Student: The target is the bacterial nucleoid-associated protein Mal48_38710: MFKGLSNLASLMANAGELKAKAAEVKDRIAAVRVEGSSGGGMVKVDASGDHRILSITIEETLLVSNDKEMLEDLILAATNQALDLAKKAAASEMTELAGGLGIPGLEDAISKFGASDSPM

The starting nanobody, numbered sequentially along its chain, is: QVQLVESGGGMVQPGGSLRLSCAASGFTFSKYNMSWVRRAPGKGPEWVSYITAKKGSTLYADSVKGRFTISRDNAKNTLYLQMNSLKPEDTALYYCARGPFGTDEEEYWGQGTQVTVSS

Here is the predicted structure of the unmutated complex.
Amino acid sequence: MFKGLSNLASLMANAGELKAKAAEVKDRIAAVRVEGSSGGGMVKVDASGDHRILSITIEETLLVSNDKEMLEDLILAATNQALDLAKKAAASEMTELAGGLGIPGLEDAISKFGASDSPM
Amino acid sequence: QVQLVESGGGMVQPGGSLRLSCAASGFTFSKYNMSWVRRAPGKGPEWVSYITAKKGSTLYADSVKGRFTISRDNAKNTLYLQMNSLKPEDTALYYCARGPFGTDEEEYWGQGTQVTVSS
């Protein structure tokens, strides 16, 4: 029990530092920018590392095809690519920062999340 | 279950032609838009061409426009890619895919057919 109280005190003393590092990681992830594309760049989608779609750009040439299903499918494809790239970039940022924190197993867990939870 | 089987690949000299086929089964082919995608050695997947089910509208990557023609035969459940004026840069493993390509999901594309363009 004596060691248990010492470990608890150490955990409480480090909680503020861990919270600050987590906020730093969150801010860095939100600053990540990626671009998905489809149709050879006729649809481009910008996304953030925190899974926000920031813009969708559609080339005029695609609009003159007058094919709603083509447009919808290409937007879907570019959007999914942007989201996958954002997830991979965010995982890369977390892995880099986790390596600097020295928390056992954290870097490995983040790497497995990026690899094992990639639906694309 | 959805299956896509590509064929028609081979070795050809620059300037040559090949016609790829993709046999589709396990779904109503005539209702789905289809794509051709390729993967060159050491590269990630590259979208090549797209055809819609309803209107048959086509779209091509700039790198193949004017040289490649996508088509479909809904009666035979088959997608085609006519490749003319082939270049060494067209060397790749070619896949057909159901729907637009924009992800790394594998569940709706075949095992591919190899196209090699070399002198």
């Amino acid at each position: 029990m004596f060691k248990g109280l010492s470990n608890l005190a150490s955990l409480m003393a480090n909680a503020g530092e861990l919270k600050a590092k987590a906020a730093e990681v969150k801010d860095r992830i939100a600053a990540v920018r990626v671009e998905g594309s489809s149709g050879g760049g006729m649809v481009k989608v910008d996304a953030s590392g925190d899974h926000r779609i920031l813009s969708i750009t559609i080339e005029e040439t695609l609009l003159v095809s007058n094919d709603k299903e083509m447009l919808e499918d290409l937007i879907l494809a570019a959007t999914n690519q942007a989201l996958d790239l954002a997830k991979k970039a965010a995982a890369s940022e977390m892995t880099e920062l986790a390596g600097g924190l020295g928390i056992p197993g954290l870097e490995d867990a983040i790497s497995k999340f990026g690899a094992s939870d990639s639906p694309m | 279950q959805v299956q896509l089987v590509e064929s028609g690949g081979g070795m050809v000299q620059p300037g040559g032609s090949l016609r790829l086929s993709c046999a589709a089964s396990g779904f109503t082919f005539s209702k789905y838009n289809m794509s051709w995608v390729r993967r060159a050695p050491g590269k990630g997947p590259e979208w090549v061409s797209y055809i819609t089910a309803k209107k048959g509208s086509t779209l091509y990557a700039d790198s193949v426009k004017g040289r490649f023609t996508i088509s479909r035969d809904n009666a035979k459940n088959t997608l085609y890619l006519q490749m003319n004026s082939l270049k060494p840069e067209d060397t790749a493993l070619y896949y057909c895919a159901r729907g637009p390509f924009g992800t790394d999901e594998e569940e709706y594309w075949g095992q591919g057919t190899q196209v090699t363009v070399s002198s």

Tutor: Every structure and change in binding here is a prediction, not a measurement.

Student: The first candidate changes the binder's tyrosine 50 to lysine and serine 57 to asparagine, both in CDR2. Their original contacts are unknown, since the starting design has no reliable pose. Is this a predicted improvement?

Tutor: No, it's a predicted step backward. The pose remains uncertain, so contacts cannot explain why, and the starting design stays the incumbent.

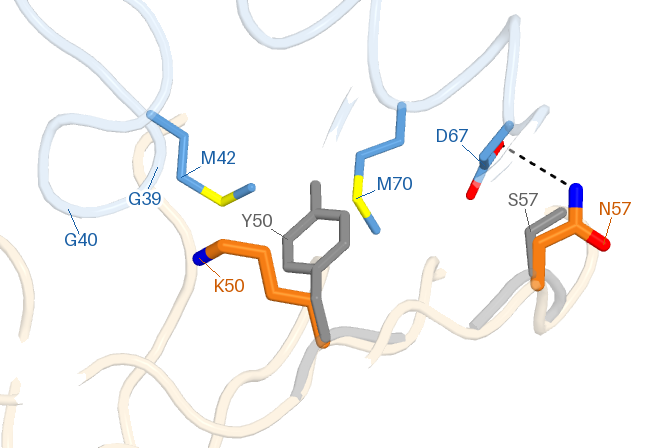
Tyrosine 50 to lysine and serine 57 to asparagine, with the old binder overlaid on the new pose, old side chains gray, new ones orange, and target Gly39, Gly40, Met42, Asp67 and Met70 blue. Dashes in these pictures mark polar contacts in a single prediction; some don't hold up in repeat predictions, and the text doesn't count them.

Student: How does threonine 52 to serine, in the same unplaced binder loop, rank against the incumbent?

Tutor: Far above it in predicted binding, so it becomes the incumbent. A credible pose appears, with Ser52 hydrogen bonding to target Asp67. Both side chains carry a hydroxyl, but threonine's extra methyl may hinder its approach to the carboxylate.

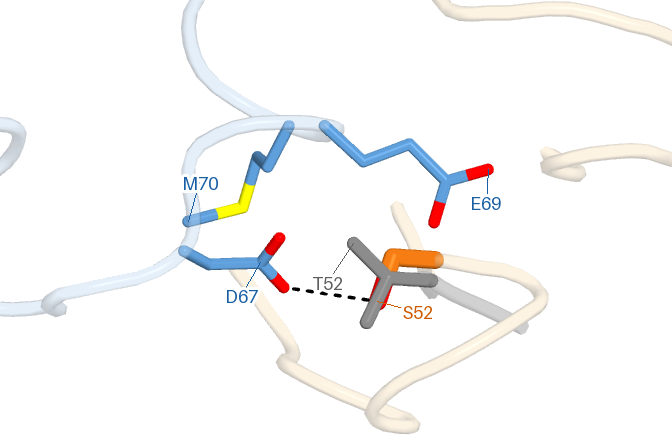
Threonine 52 to serine, beside target Asp67, Glu69 and Met70.

Student: Can changing that serine 52 to tyrosine be regarded as beneficial, given the serine's bond to target Asp67?

Tutor: No, it is predicted to be severely detrimental. The binder no longer has a dependable pose. Tyrosine's hydroxyl sits beyond a bulky ring, probably too far out to substitute.

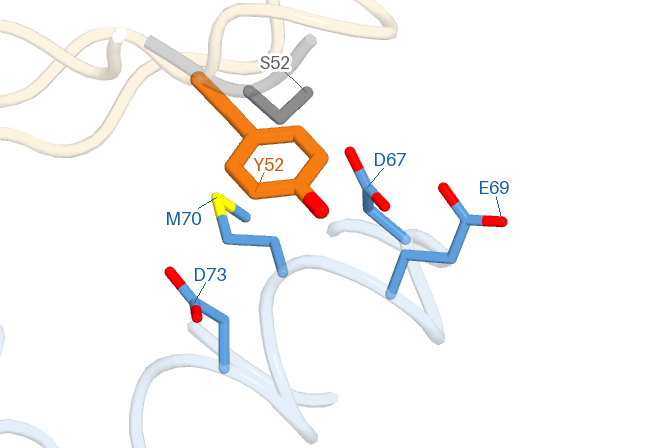
Serine 52 to tyrosine, with target Asp67, Glu69, Met70 and Asp73.

Student: In the binder's CDR3, Phe101 only grazes target Ser38 and Ala77. Tighter or looser binding after phenylalanine 101 to tyrosine?

Tutor: Neither, really, in the prediction, so the incumbent stands. Tyr101 just brushes target Ser38, and its added hydroxyl apparently finds little to do.

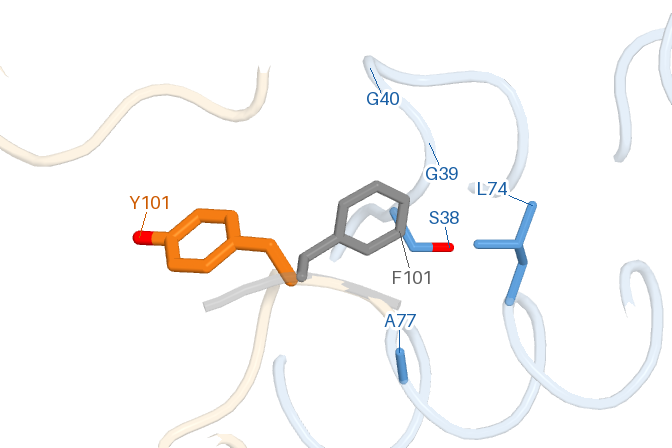
Phenylalanine 101 to tyrosine, with target Ser38, Leu74 and Ala77.

Student: Glu107, also in CDR3, makes no lasting contact with the target. Does glutamate 107 to asparagine give a stronger binder?

Tutor: No, the computed binding is equivalent, and the replacement is not adopted. Asn107 finds no steady partner either. Binder Lys54 gains a contact with target Glu69, without evident benefit.

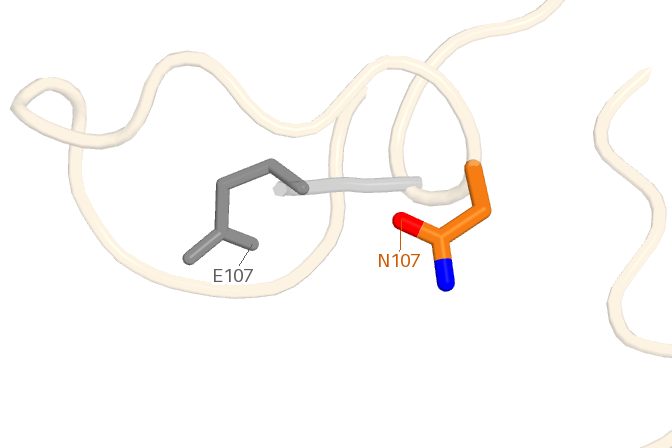
Glutamate 107 to asparagine, with the old binder overlaid on the new pose and no target residue near enough to draw.

Student: The binder's Pro100, in CDR3, rests against Asp73 and Ala77 on a target helix. Proline 100 to glutamate: keep or toss?

Tutor: Toss; predicted binding worsens. Glu100 touches target Leu74 and Ala77, but the pose shifts, breaking hydrogen bonds from binder Tyr50 to target Asp73 and from the binder's Lys54 backbone to target Glu69. Losing proline's rigidity and adding negative charge near Asp73 could both contribute.

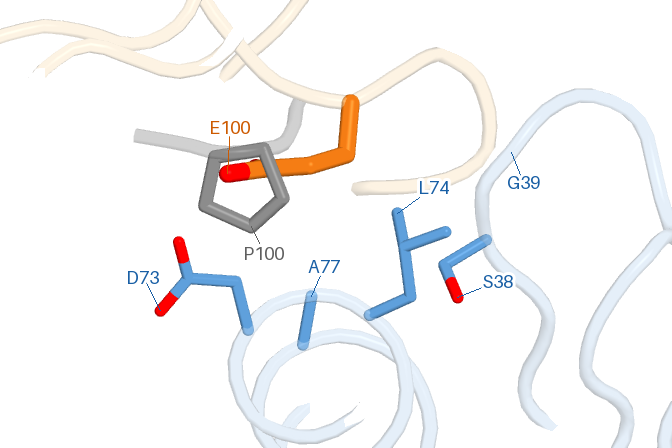
Proline 100 to glutamate, near target Asp73, Leu74 and Ala77.

Student: Another candidate pairs proline 100 to phenylalanine, at that same helix contact, with glutamate 105 to arginine, at a CDR3 position lacking a steady target partner. Is it an improvement?

Tutor: No, it's predicted to be on par, so neither is retained. Phe100 reaches target Ser38, Gly39, Leu74 and Ala77, while Arg105 stays unengaged. The pose shifts, adding contacts with target Glu69, Leu76 and Met120, but binder Trp47 leaves target Gly40 and binder Lys54 loses its backbone bond. Gains and losses may cancel.

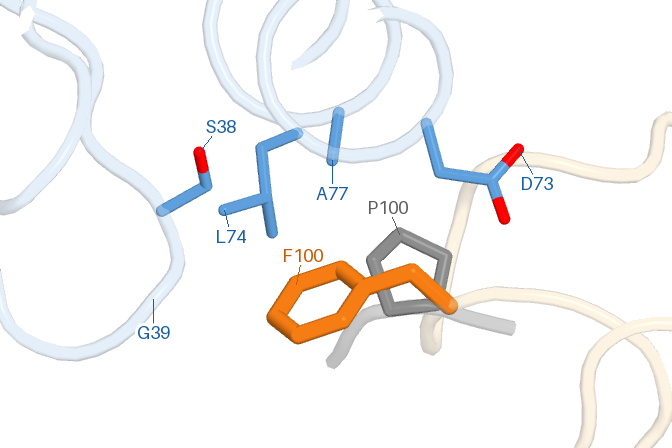
Proline 100 to phenylalanine, with target Ser38, Gly39, Leu74 and Ala77.

Student: Back at the binder serine that bonds to target Asp67, where does serine 52 to arginine rank?

Tutor: Below the incumbent in predicted binding. Arg52 lies against target Met70 and forms salt bridges with Glu69 and Asp73. However, binder Lys54 loses its backbone bond, and binder Lys55 lets go of target Asn66 and Asp67. The charge suits this acidic patch, but the long side chain seems to dislodge its neighbours.

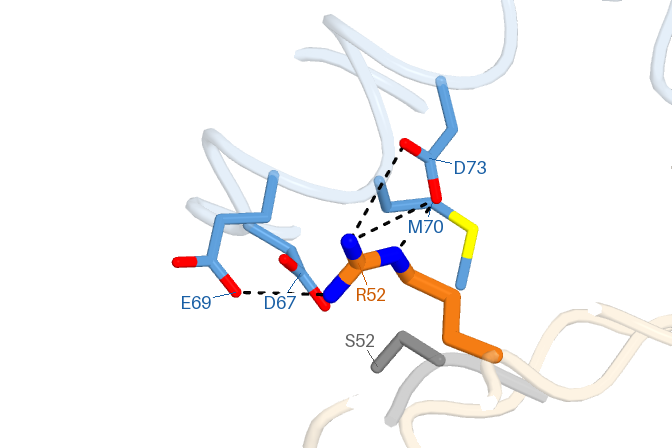
Serine 52 to arginine, among target Asp67, Glu69, Met70 and Asp73.

Student: The binder's Asp104, in CDR3, has no persistent target contact. Is aspartate 104 to leucine beneficial?

Tutor: No, it is inconsequential for modelled binding, and aspartate stays. Leu104 meets target Asp84, and binder Lys54 touches target Glu69. A hydrophobic side chain probably gains little against a carboxylate.

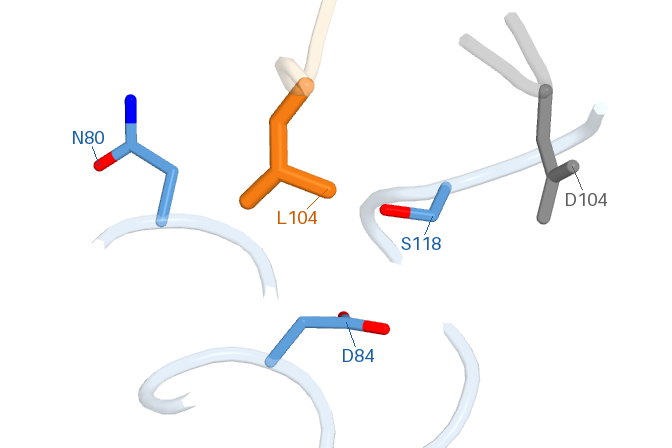
Aspartate 104 to leucine, with the old binder overlaid on the new pose, near target Asn80, Asp84 and Ser118.

Student: Suppose the binder takes both serine 52 to threonine and proline 100 to glutamate, altering its partners for target Asp67 and for Asp73 and Ala77, respectively. Tighter or looser?

Tutor: Looser, by prediction. In a shifted pose, Thr52 touches target Met70 instead of bonding to Asp67, while Glu100 contacts target Ser38 and Ala77 and bonds to the Gly39 backbone. Despite some gains elsewhere, binder Tyr50 and Lys55 lose their hydrogen bonds. Each new residue has fared worse separately, so both may contribute.

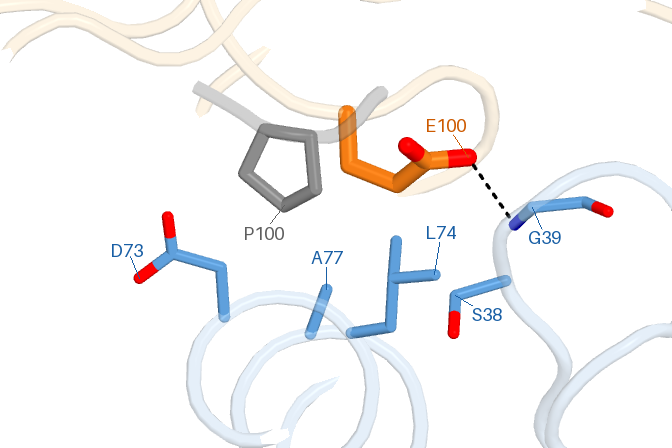
Proline 100 to glutamate, with target Ser38, Gly39, Asp73 and Ala77.

Student: Lys55, in the binder's CDR2, hydrogen bonds to the target's Asn66 backbone and leans on its Asp67. Does lysine 55 to serine make a stronger binder?

Tutor: No, it is predicted to be weaker. The pose becomes uncertain. Serine plausibly lacks the reach and positive charge that suit this acidic target loop.

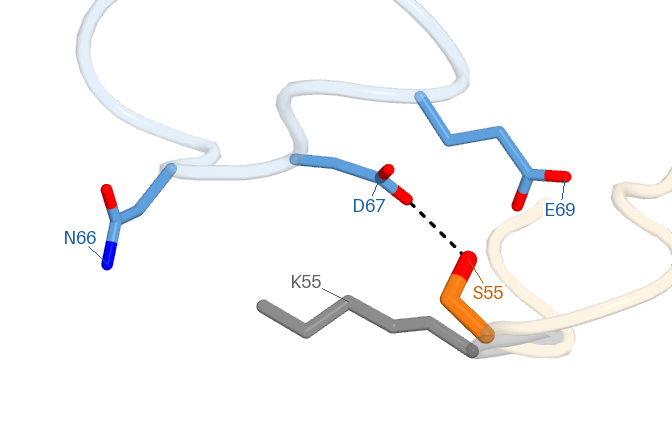
Lysine 55 to serine, beside target Asn66, Asp67 and Glu69.

Student: In CDR1, binder Asn33 hydrogen bonds to target Asp73. Asparagine 33 to serine: keep or toss?

Tutor: Keep; predicted binding improves, and the incumbent now carries Ser33 and Ser52. Ser33 preserves the bond to Asp73, and the binder's Ala53 backbone gains one to target Glu69. The shorter side chain may let CDR2 settle closer to the helix.

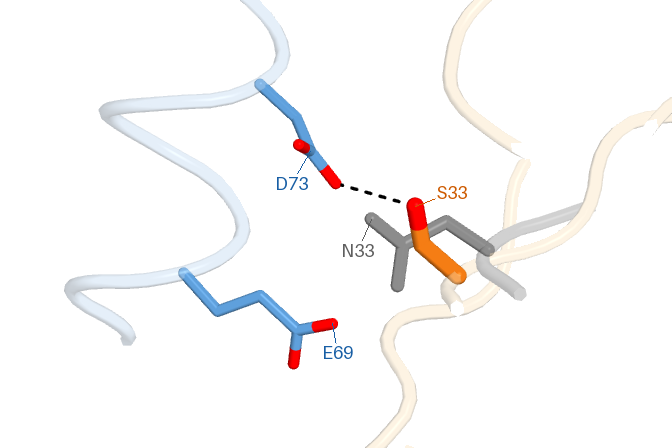
Asparagine 33 to serine, with target Glu69 and Asp73.

Student: In this incumbent, Phe101 only skims target Ala77. Is phenylalanine 101 to tyrosine an improvement here?

Tutor: No, predicted binding is on par, and the incumbent is unchanged. Tyr101 skims the same residue, probably too lightly to matter.

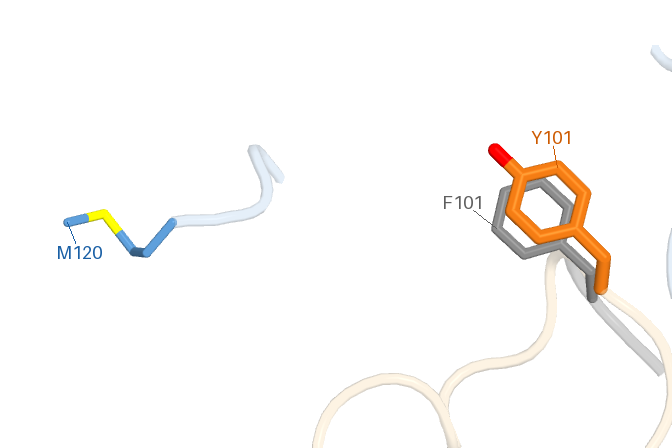
Phenylalanine 101 to tyrosine, shown with target Met120.

Student: How does phenylalanine 101 to tyrosine together with glutamate 107 to asparagine rank? The first binder residue hardly reaches target Ala77, and the second has no stable contact.

Tutor: Above the incumbent in predicted binding, so both are carried forward. Tyr101 only brushes target Ser38 and Ala77, and Asn107 remains unengaged. Between them, binder Gly102 gains a backbone hydrogen bond to target Gln81, which binder Thr103 also touches. This comes despite binder Glu105 nearing the like-charged target Asp84, and binder Leu59 leaving target Met42. The benefit may come from reshaping CDR3. Neither replacement helps alone, though Asn107 is tried alone only before Ser33 arrives, so whether it needs Tyr101 is unsettled.

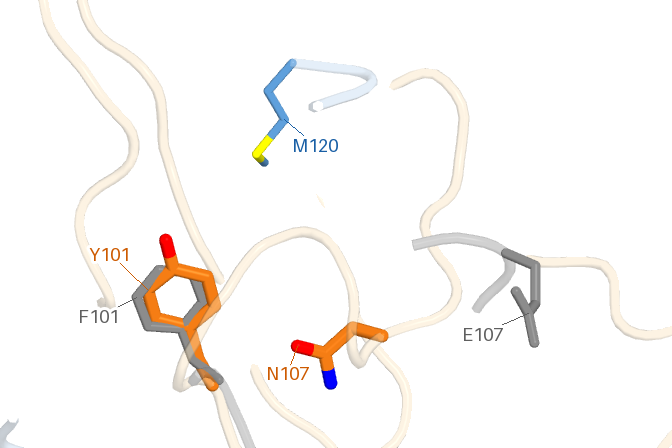
Phenylalanine 101 to tyrosine and glutamate 107 to asparagine, with target Met120.

Student: Binder Pro100 still sits against target Asp73 and Ala77. Is proline 100 to phenylalanine beneficial by itself?

Tutor: No, it is predicted to be detrimental. Phe100 keeps those contacts and adds target Ser38 and Leu74. Other contacts form too, but binder Gly102 and Thr103 lose target Gln81, and binder Trp47 loses target Gly40. As in the earlier phenylalanine candidate, the ring seems to gain contacts at the expense of others.

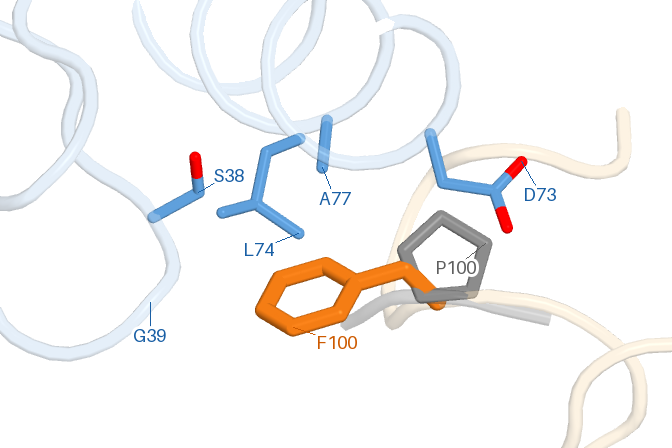
Proline 100 to phenylalanine, among target Ser38, Asp73, Leu74 and Ala77.

Student: Leu59, in the binder's CDR2, nestles against target Met70 and Leu74. Tighter or looser after leucine 59 to valine?

Tutor: Looser, as computed. Val59 contacts target Gly39 and Met42 instead, and CDR3 loses its hold on target Gln81. Valine is probably too short to reach the helix's hydrophobic patch.

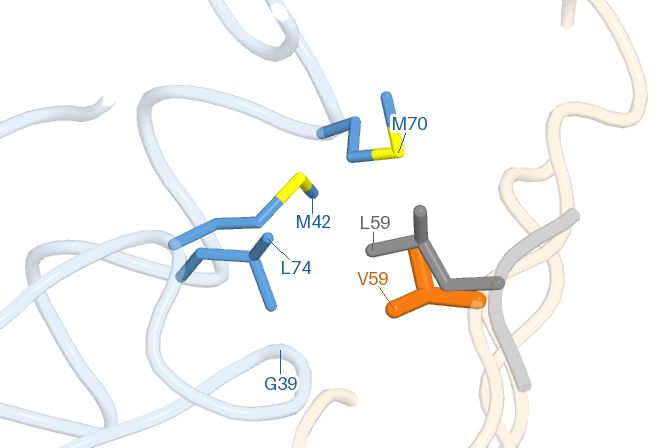
Leucine 59 to valine, with target Gly39, Met42, Met70 and Leu74.

Student: Which design is best overall?

Tutor: The one combining asparagine 33 to serine, threonine 52 to serine, phenylalanine 101 to tyrosine and glutamate 107 to asparagine. Its predicted binding is far better than the start's, and its interface is modelled with confidence. Its sequence is: QVQLVESGGGMVQPGGSLRLSCAASGFTFSKYSMSWVRRAPGKGPEWVSYISAKKGSTLYADSVKGRFTISRDNAKNTLYLQMNSLKPEDTALYYCARGPYGTDEENYWGQGTQVTVSS

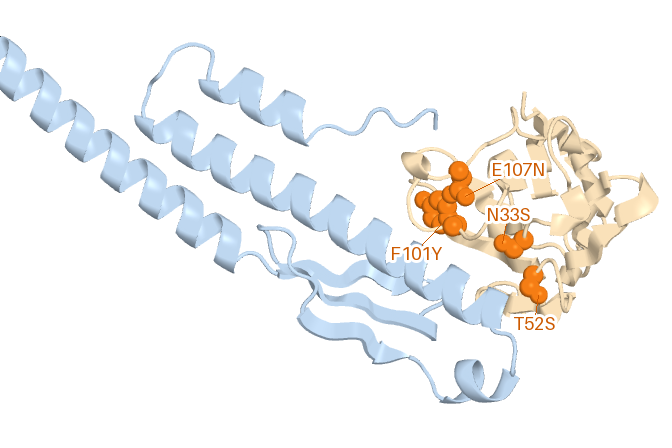
The whole final complex, with the target pale blue, the binder pale orange and side chains that differ from the start as orange spheres.

Student: What does this target want from a binder?

Tutor: The predictions favor hydrogen bond donors facing its acidic Asp67, Glu69 and Asp73. Small binder serines at 52 and 33 serve Asp67 and Asp73, joined by Ser57 and Tyr50 respectively, while the backbone at 53 and 54 meets Glu69. They also favor a long, positive Lys55 at target Asn66 and Asp67, a hydrophobic Leu59 reaching target Met70 and Leu74, and a compact Pro100 against target Asp73 and Ala77.

Further along, CDR3 engages target Asn80, Gln81 and Asp84, and binder positions 101 and 107 seem to act only indirectly. In the binder's framework, Trp47 covers target Gly39 and Gly40, while Arg39, Pro45, Tyr95 and Trp109 surround target Met120, though no candidate tests these positions.

In the binder, the predictions argue against side chains larger than serine at 52, shorter ones at 55 or 59, glutamate or phenylalanine at 100, and the pairing of Lys50 with Asn57. They favor preserving the hydrogen bond network over adding contacts that disturb it.